# Minibinder replacements at a loop-rich surface of corrinoid adenosyltransferase

The binder covered a surface of corrinoid adenosyltransferase formed by two loops and the helices and short strands beside them, where hydrophobic side chains and exposed backbone lay among charged groups. All structures were predicted, and every change in binding came from a computational model's assessment of those interfaces, not from measurement.

Target sequence: MANRLTNITTRTGDAGTTGLADGSRLGKDAPRIAALGEIDELNSLLGAILCEEMPAEVRELLVDIQHDLLDLGGELAVPGATFLKKTQLTRIEVAVERYNGELSPLKEFILPGGTRAAALAHLARTVCRRAERTLVALGHFEPVSEVARKYLNRLSDLLFVLGRWLNKSAGGGDVLWQKGRNA

Starting binder sequence (68 residues): MTVAEELKAFIDSLSEEEVGPRNLLYLRMFLRHIQRGDLSDEEARRAFANVKRGIAARRRELARERGQ

Here is the predicted structure of the unmutated complex.
Amino acid sequence: MANRLTNITTRTGDAGTTGLADGSRLGKDAPRIAALGEIDELNSLLGAILCEEMPAEVRELLVDIQHDLLDLGGELAVPGATFLKKTQLTRIEVAVERYNGELSPLKEFILPGGTRAAALAHLARTVCRRAERTLVALGHFEPVSEVARKYLNRLSDLLFVLGRWLNKSAGGGDVLWQKGRNA
Amino acid sequence: MTVAEELKAFIDSLSEEEVGPRNLLYLRMFLRHIQRGDLSDEEARRAFANVKRGIAARRRELARERGQ
């Protein structure tokens, strides 16, 4: 046992997140702690997107996703339980098809930018991809729901589509990569 | 007793030193999912057993820190 009296609260904070696991604090919990932290960061970044103006239907979708990410976090925090449902995944898949269908096909790479909301959506996309990697890593040590893995995969697709869609909605379009610009 | 009733009683028995506020929220989320029928009894009891092991380990740690 550690004898650092003043750091028990710090370890309690870590144990508080992982205290619901099988009791391991150091080696076995590292992938789970990483996954929980990445999901929390992703959800916080969605909150940052929500600080921007956007059409109400996109706002409602992002809030629904924040609730889904809480369910996913809970599922990771309570090993052996599956909270995230296939219907929540289907909603993301339907949203991808709906919003992508309103966009022109890409003929060139795009830059992650434009409106502030679009830039933040692209940042959230990259964080979502990192969160997916931590879920895959956790899966090497214990079962992870296929719904959970697919959810993050589809969510990164949705965030890409929404980044483009938000630029269009604001009256702009894609910010195109210019091959050879700095050659 | 149902697994939901057992879990609720377990949650009510926890002290702040045994569980932080975020983990308490996750436990209440777990209870809500059980009450809604979102998990089978087998799945719920397996997950509950994992929770009990984690808290038991935490309780032993606290006892050692207190010299008990």

The binder's second helix initially lay against target L20, L70, A77 and F83, with binder R22 forming a salt bridge to target D40. Its third helix met the target loop spanning P79 to T82. Each design was built on and compared with the template, meaning the best sequence so far. Replacements always refer to the binder.

## A47I/V51T

Predicted affinity rose with A47I/V51T in the third helix. Binder I47 lay against target G80 and A81, as alanine had, while T51 rested on target D22 in place of valine's marginal contact with target L20 and V78. The pose shifted: binder N23 gained a hydrogen bond to the target G19 backbone, and both N23 and binder L27 met target A21, although some hydrophobic contacts elsewhere were lost. Fuller loop coverage and a more polar neighbor for the aspartate may both have helped. This design became the template.

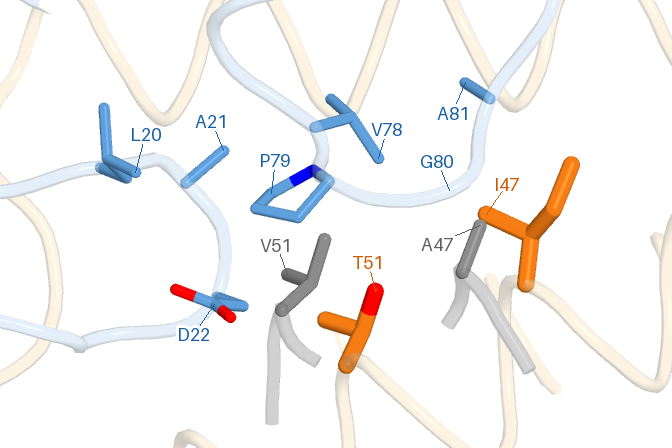
A47I/V51T beside target D22, G80 and A81, with old side chains in gray, new ones in orange and target residues in blue. Here and below, any dashes link polar atoms that lie close in one sampled model; a bond that most other predictions lack is treated as absent in the text.

## L24G/R58S

L24G/R58S was far inferior by the score. Binder position 24 had no stable target contact in either form. Serine at 58 stayed against target G23 but lost arginine's contact with target R25, along with the nearby like charge. Any electrostatic relief was presumably outweighed by reduced packing or by glycine destabilizing the second helix.

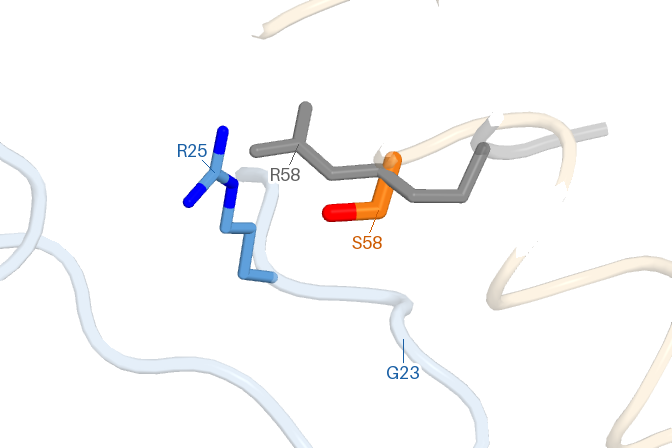
R58S with target G23 and R25.

## E43L/R58K

With E43L/R58K, predicted affinity fell sharply, and the complex could not be modelled reliably. Leucine could not supply the hydrogen bond from binder E43 to target T82, while lysine retained the positive charge that had lain near target R25. Either third-helix replacement could have been responsible.

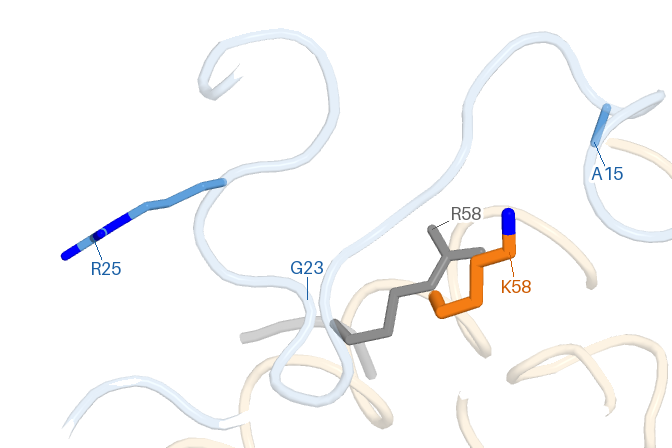
R58K with target A15, G23 and R25.

## M29I/F30Y

The second-helix pair M29I/F30Y was predicted to impair binding. Binder I29 kept target L70 and F83 but lost target D71, and Y30 added target V78 to its F83 contact. Binder N50 also lost its hydrogen bond to the target P79 backbone. The tyrosine hydroxyl may have been poorly suited to these nonpolar neighbors, although its effect was not isolated.

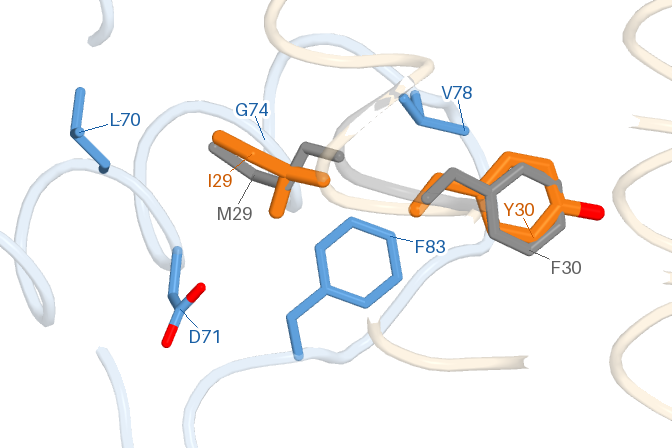
M29I/F30Y among target L70, D71, V78 and F83.

## L39Y

L39Y, in the loop before the third helix, lowered predicted affinity. Leucine had only grazed the target, whereas tyrosine hydrogen-bonded to the target T82 backbone. However, binder M29 lost target L70, and the hydrogen bonds from binder H33 to target D71 and from the binder D38 backbone to target K85 disappeared. Accommodating the ring apparently cost more than its new bond returned.

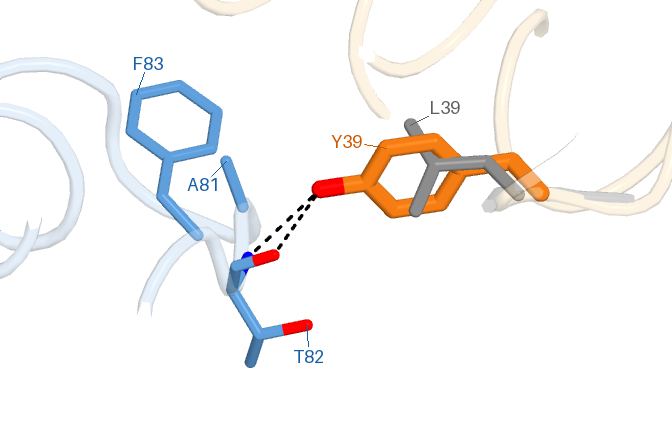
L39Y near target A81, T82 and F83, with the old binder superposed on the new pose.

## E16S/H33L

E16S/H33L caused a large fall in predicted affinity and left the binder's placement uncertain. Binder E16 had been a loop residue without persistent target contact. Binder H33 had both lain against target F83 and hydrogen-bonded to target D71. Leucine could not fill that polar role, making it the likelier cause.

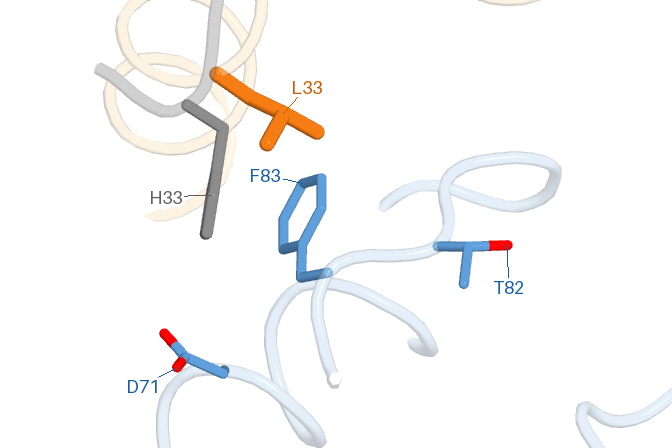
H33L with target D71, T82 and F83.

## R28E/F30M

By the score, R28E/F30M was inferior to the template. The charge reversal removed binder R28's hydrogen bond to the target N3 backbone. Binder M30 kept target F83 and reached target V78, but gave up aromatic packing. Either loss could have contributed.

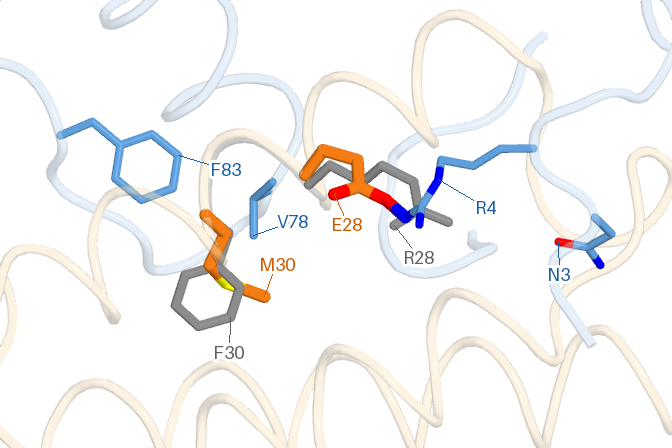
R28E/F30M with target N3, R4, V78 and F83.

## I11L/N23D

I11L/N23D was predicted to impair binding severely, and no dependable pose emerged. Binder I11, in the first helix, had made no lasting target contact. Binder N23 had nestled against target L20 and A21 while hydrogen-bonding to the target G19 backbone. Aspartate lacks the amide's hydrogen donor and may have placed an unfavorable charge there.

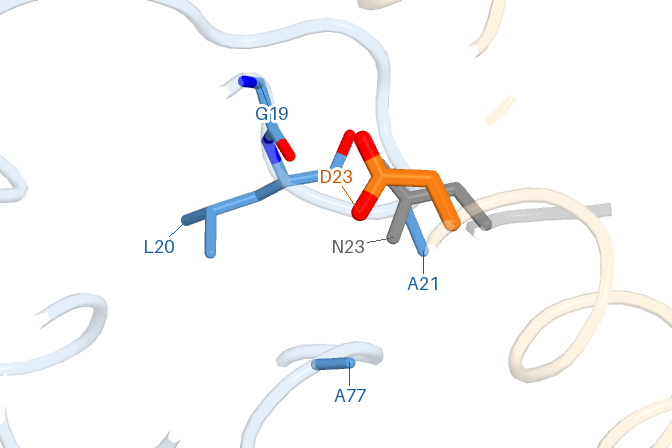
N23D with target G19, L20, A21 and A77.

## R46K

Predicted affinity was essentially unchanged by R46K in the third helix. Lysine lost arginine's hydrogen bond to the target G80 backbone, and binder D38 lost its backbone bond to target K85. These bonds seemed to contribute little overall, and the template was retained.

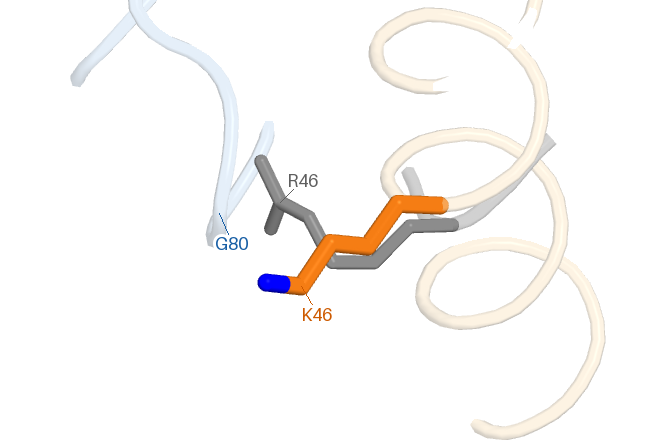
R46K beside target G80.

## N50I

N50I, in the third helix, was predicted to improve binding. Asparagine had hydrogen-bonded to the target P79 backbone, whereas isoleucine packed against that proline. Covering the nonpolar ring was probably worth more than a hydrogen bond competing with water. The replacement joined A47I/V51T in the new template.

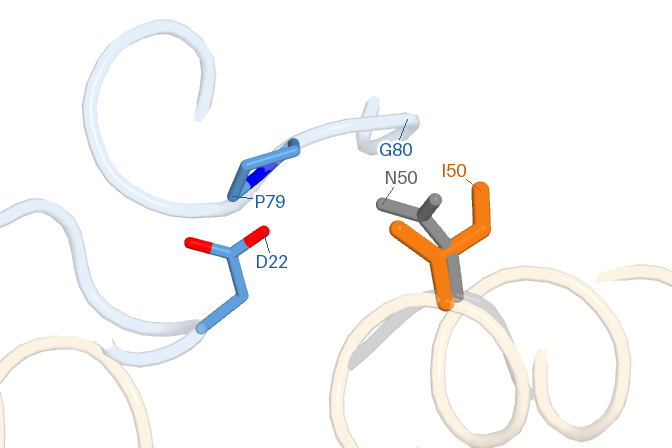
N50I with target D22, P79 and G80.

## R22K/I47L

Predicted affinity dropped steeply with R22K/I47L. Binder K22 preserved the salt bridge to target D40, and L47 added target V78 and F83 to the G80 and A81 contacts. The contacts alone did not explain the decline.

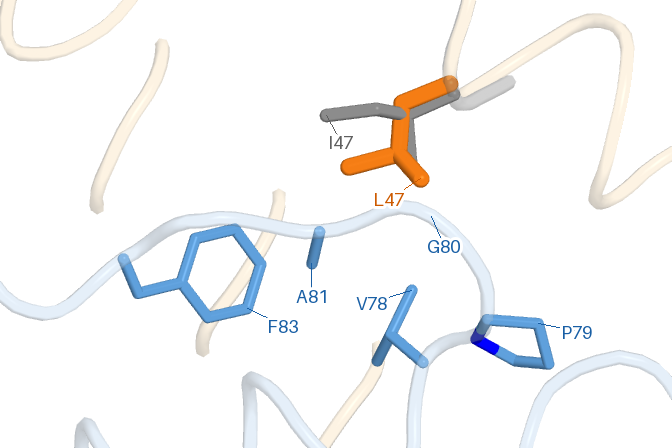
I47L among target V78, G80, A81 and F83.

## V19L/T51I

The V19L/T51I design proved far inferior by the score. Both positions had been at the margin of contact in this template. Binder loop residue L19 now rested on target A21 and I51 on target D22, and binder N23 gained hydrogen bonds to the target backbone. Pressing a nonpolar group against the aspartate may have offset these additions, but the cause remained unresolved.

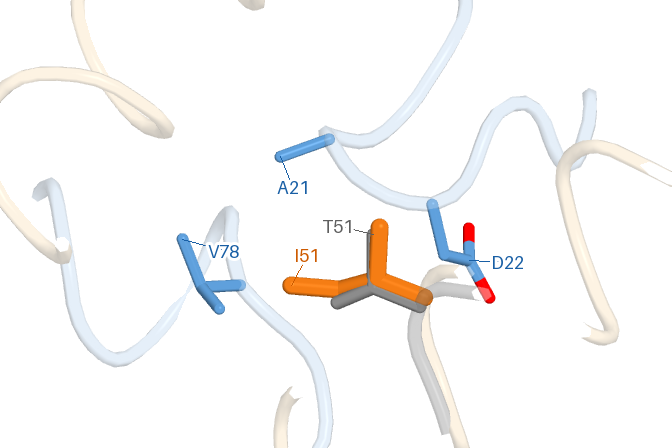
T51I with target A21, D22 and V78.

## M29I/I55V

M29I/I55V left predicted affinity about level and was not carried forward. Binder I29 again lost target D71 while keeping target L70 and F83. In the third helix, V55 preserved both the packing and the backbone-to-backbone hydrogen bond with target D22, suggesting that a slightly smaller branched side chain sufficed.

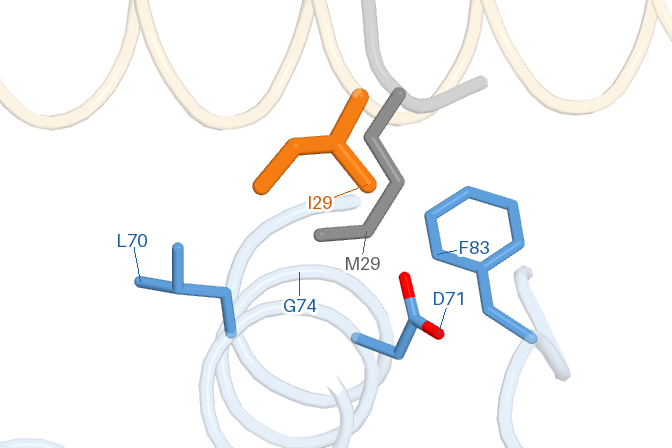
M29I with target L70, D71, G74 and F83.

## M29I/I47T

The score scarcely distinguished M29I/I47T from the template, which was kept. Binder I29 behaved as before. Binder T47 remained against target A81 and exchanged packing on target G80 for a hydrogen bond to its backbone, perhaps an even trade. The two neutral M29I designs pointed toward F30Y, or the combination, as the source of the earlier M29I/F30Y decline, although the template had since changed.

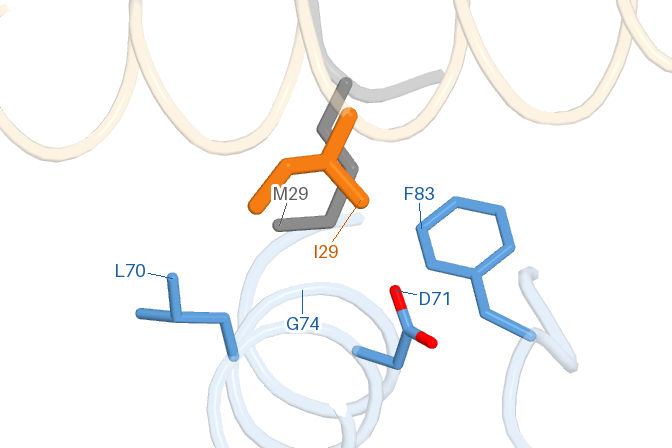
M29I beside target L70, D71, G74 and F83.

## I55A/E61V

I55A/E61V greatly reduced predicted affinity, with no reliable binding arrangement. Binder E61 had only brushed target R25, while I55 had been seated on target D22. Alanine could still form a backbone hydrogen bond in principle, so lost side-chain bulk at 55 or lost negative charge at 61 was a plausible cause.

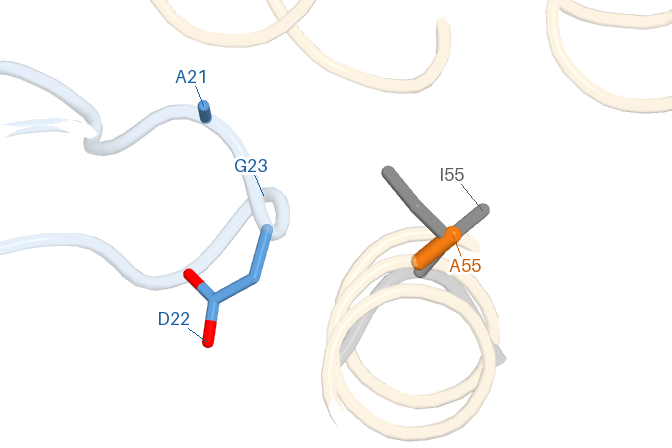
I55A near target A21, D22 and G23, with the variant superposed on the earlier design's pose.

## E18V/F30R

A large fall in predicted affinity followed E18V/F30R, and the model found no convincing pose. Binder loop residue E18 had made only glancing contact with target G23. Binder F30 had lain against target F83, a hydrophobic setting that probably disfavored a charged arginine.

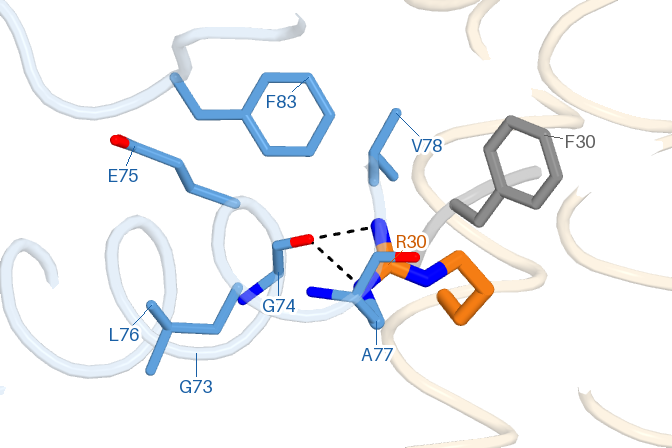
F30R with target G74, A77, V78 and F83.

## R22K/G54N

R22K/G54N was predicted to impair binding. Binder K22 again kept the target D40 salt bridge. Where glycine had hardly reached target D22, binder N54 hydrogen-bonded to its backbone and met target G23 and S24. Meanwhile, binder I50 lost target P79, and binder R46 and I55 lost their bonds to the target backbone, suggesting that the added bulk displaced the third helix. A contribution from R22K could not be excluded.

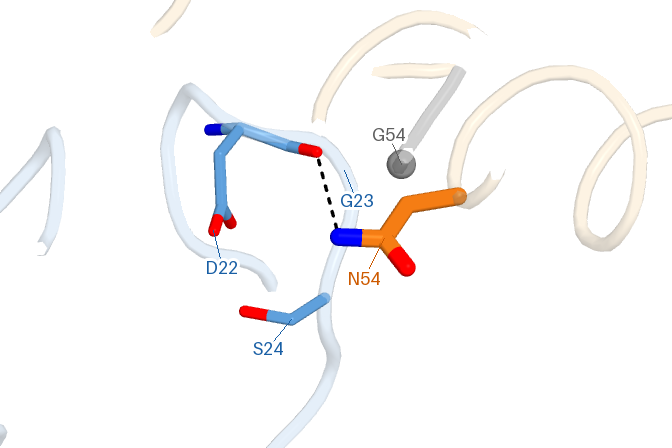
G54N with target D22, G23 and S24.

## Final design and preferences of the target

The best design carried A47I/N50I/V51T. It was far superior to the starting binder by the score, and its interface was predicted with confidence.

Final binder sequence: MTVAEELKAFIDSLSEEEVGPRNLLYLRMFLRHIQRGDLSDEEARRIFAITKRGIAARRRELARERGQ

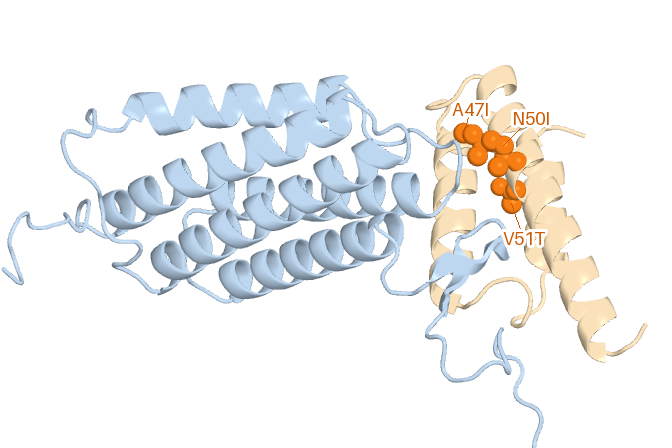
The final complex, with the target in pale blue, the binder in pale orange and side chains differing from the start as orange spheres.

On the binder's third helix, the predictions favored hydrophobic cover for target P79 by I50, the only gain traced to a single replacement. They also favored branched side chains at 47 (isoleucine or threonine, over target G80 and A81) and 55 (isoleucine or valine, on target D22), with threonine at 51, glycine at 54 and arginine at 58.

On the second helix, the favored arrangement had R22 paired with target D40, a neutral amide at 23 against target G19 to A21, and Y26 over target G73, G74 and A77. Target F83 was met by methionine or isoleucine at 29, phenylalanine at 30 and histidine at 33, which also hydrogen-bonded to target D71.

The predictions disfavored tyrosine at binder position 39. Designs with charge at 23 or 30, lysine at 22, leucine at 33 or 47, or alanine at 55 also fared poorly, although each carried a second replacement. Added contacts often accompanied lower predicted affinity, particularly when established ones were lost.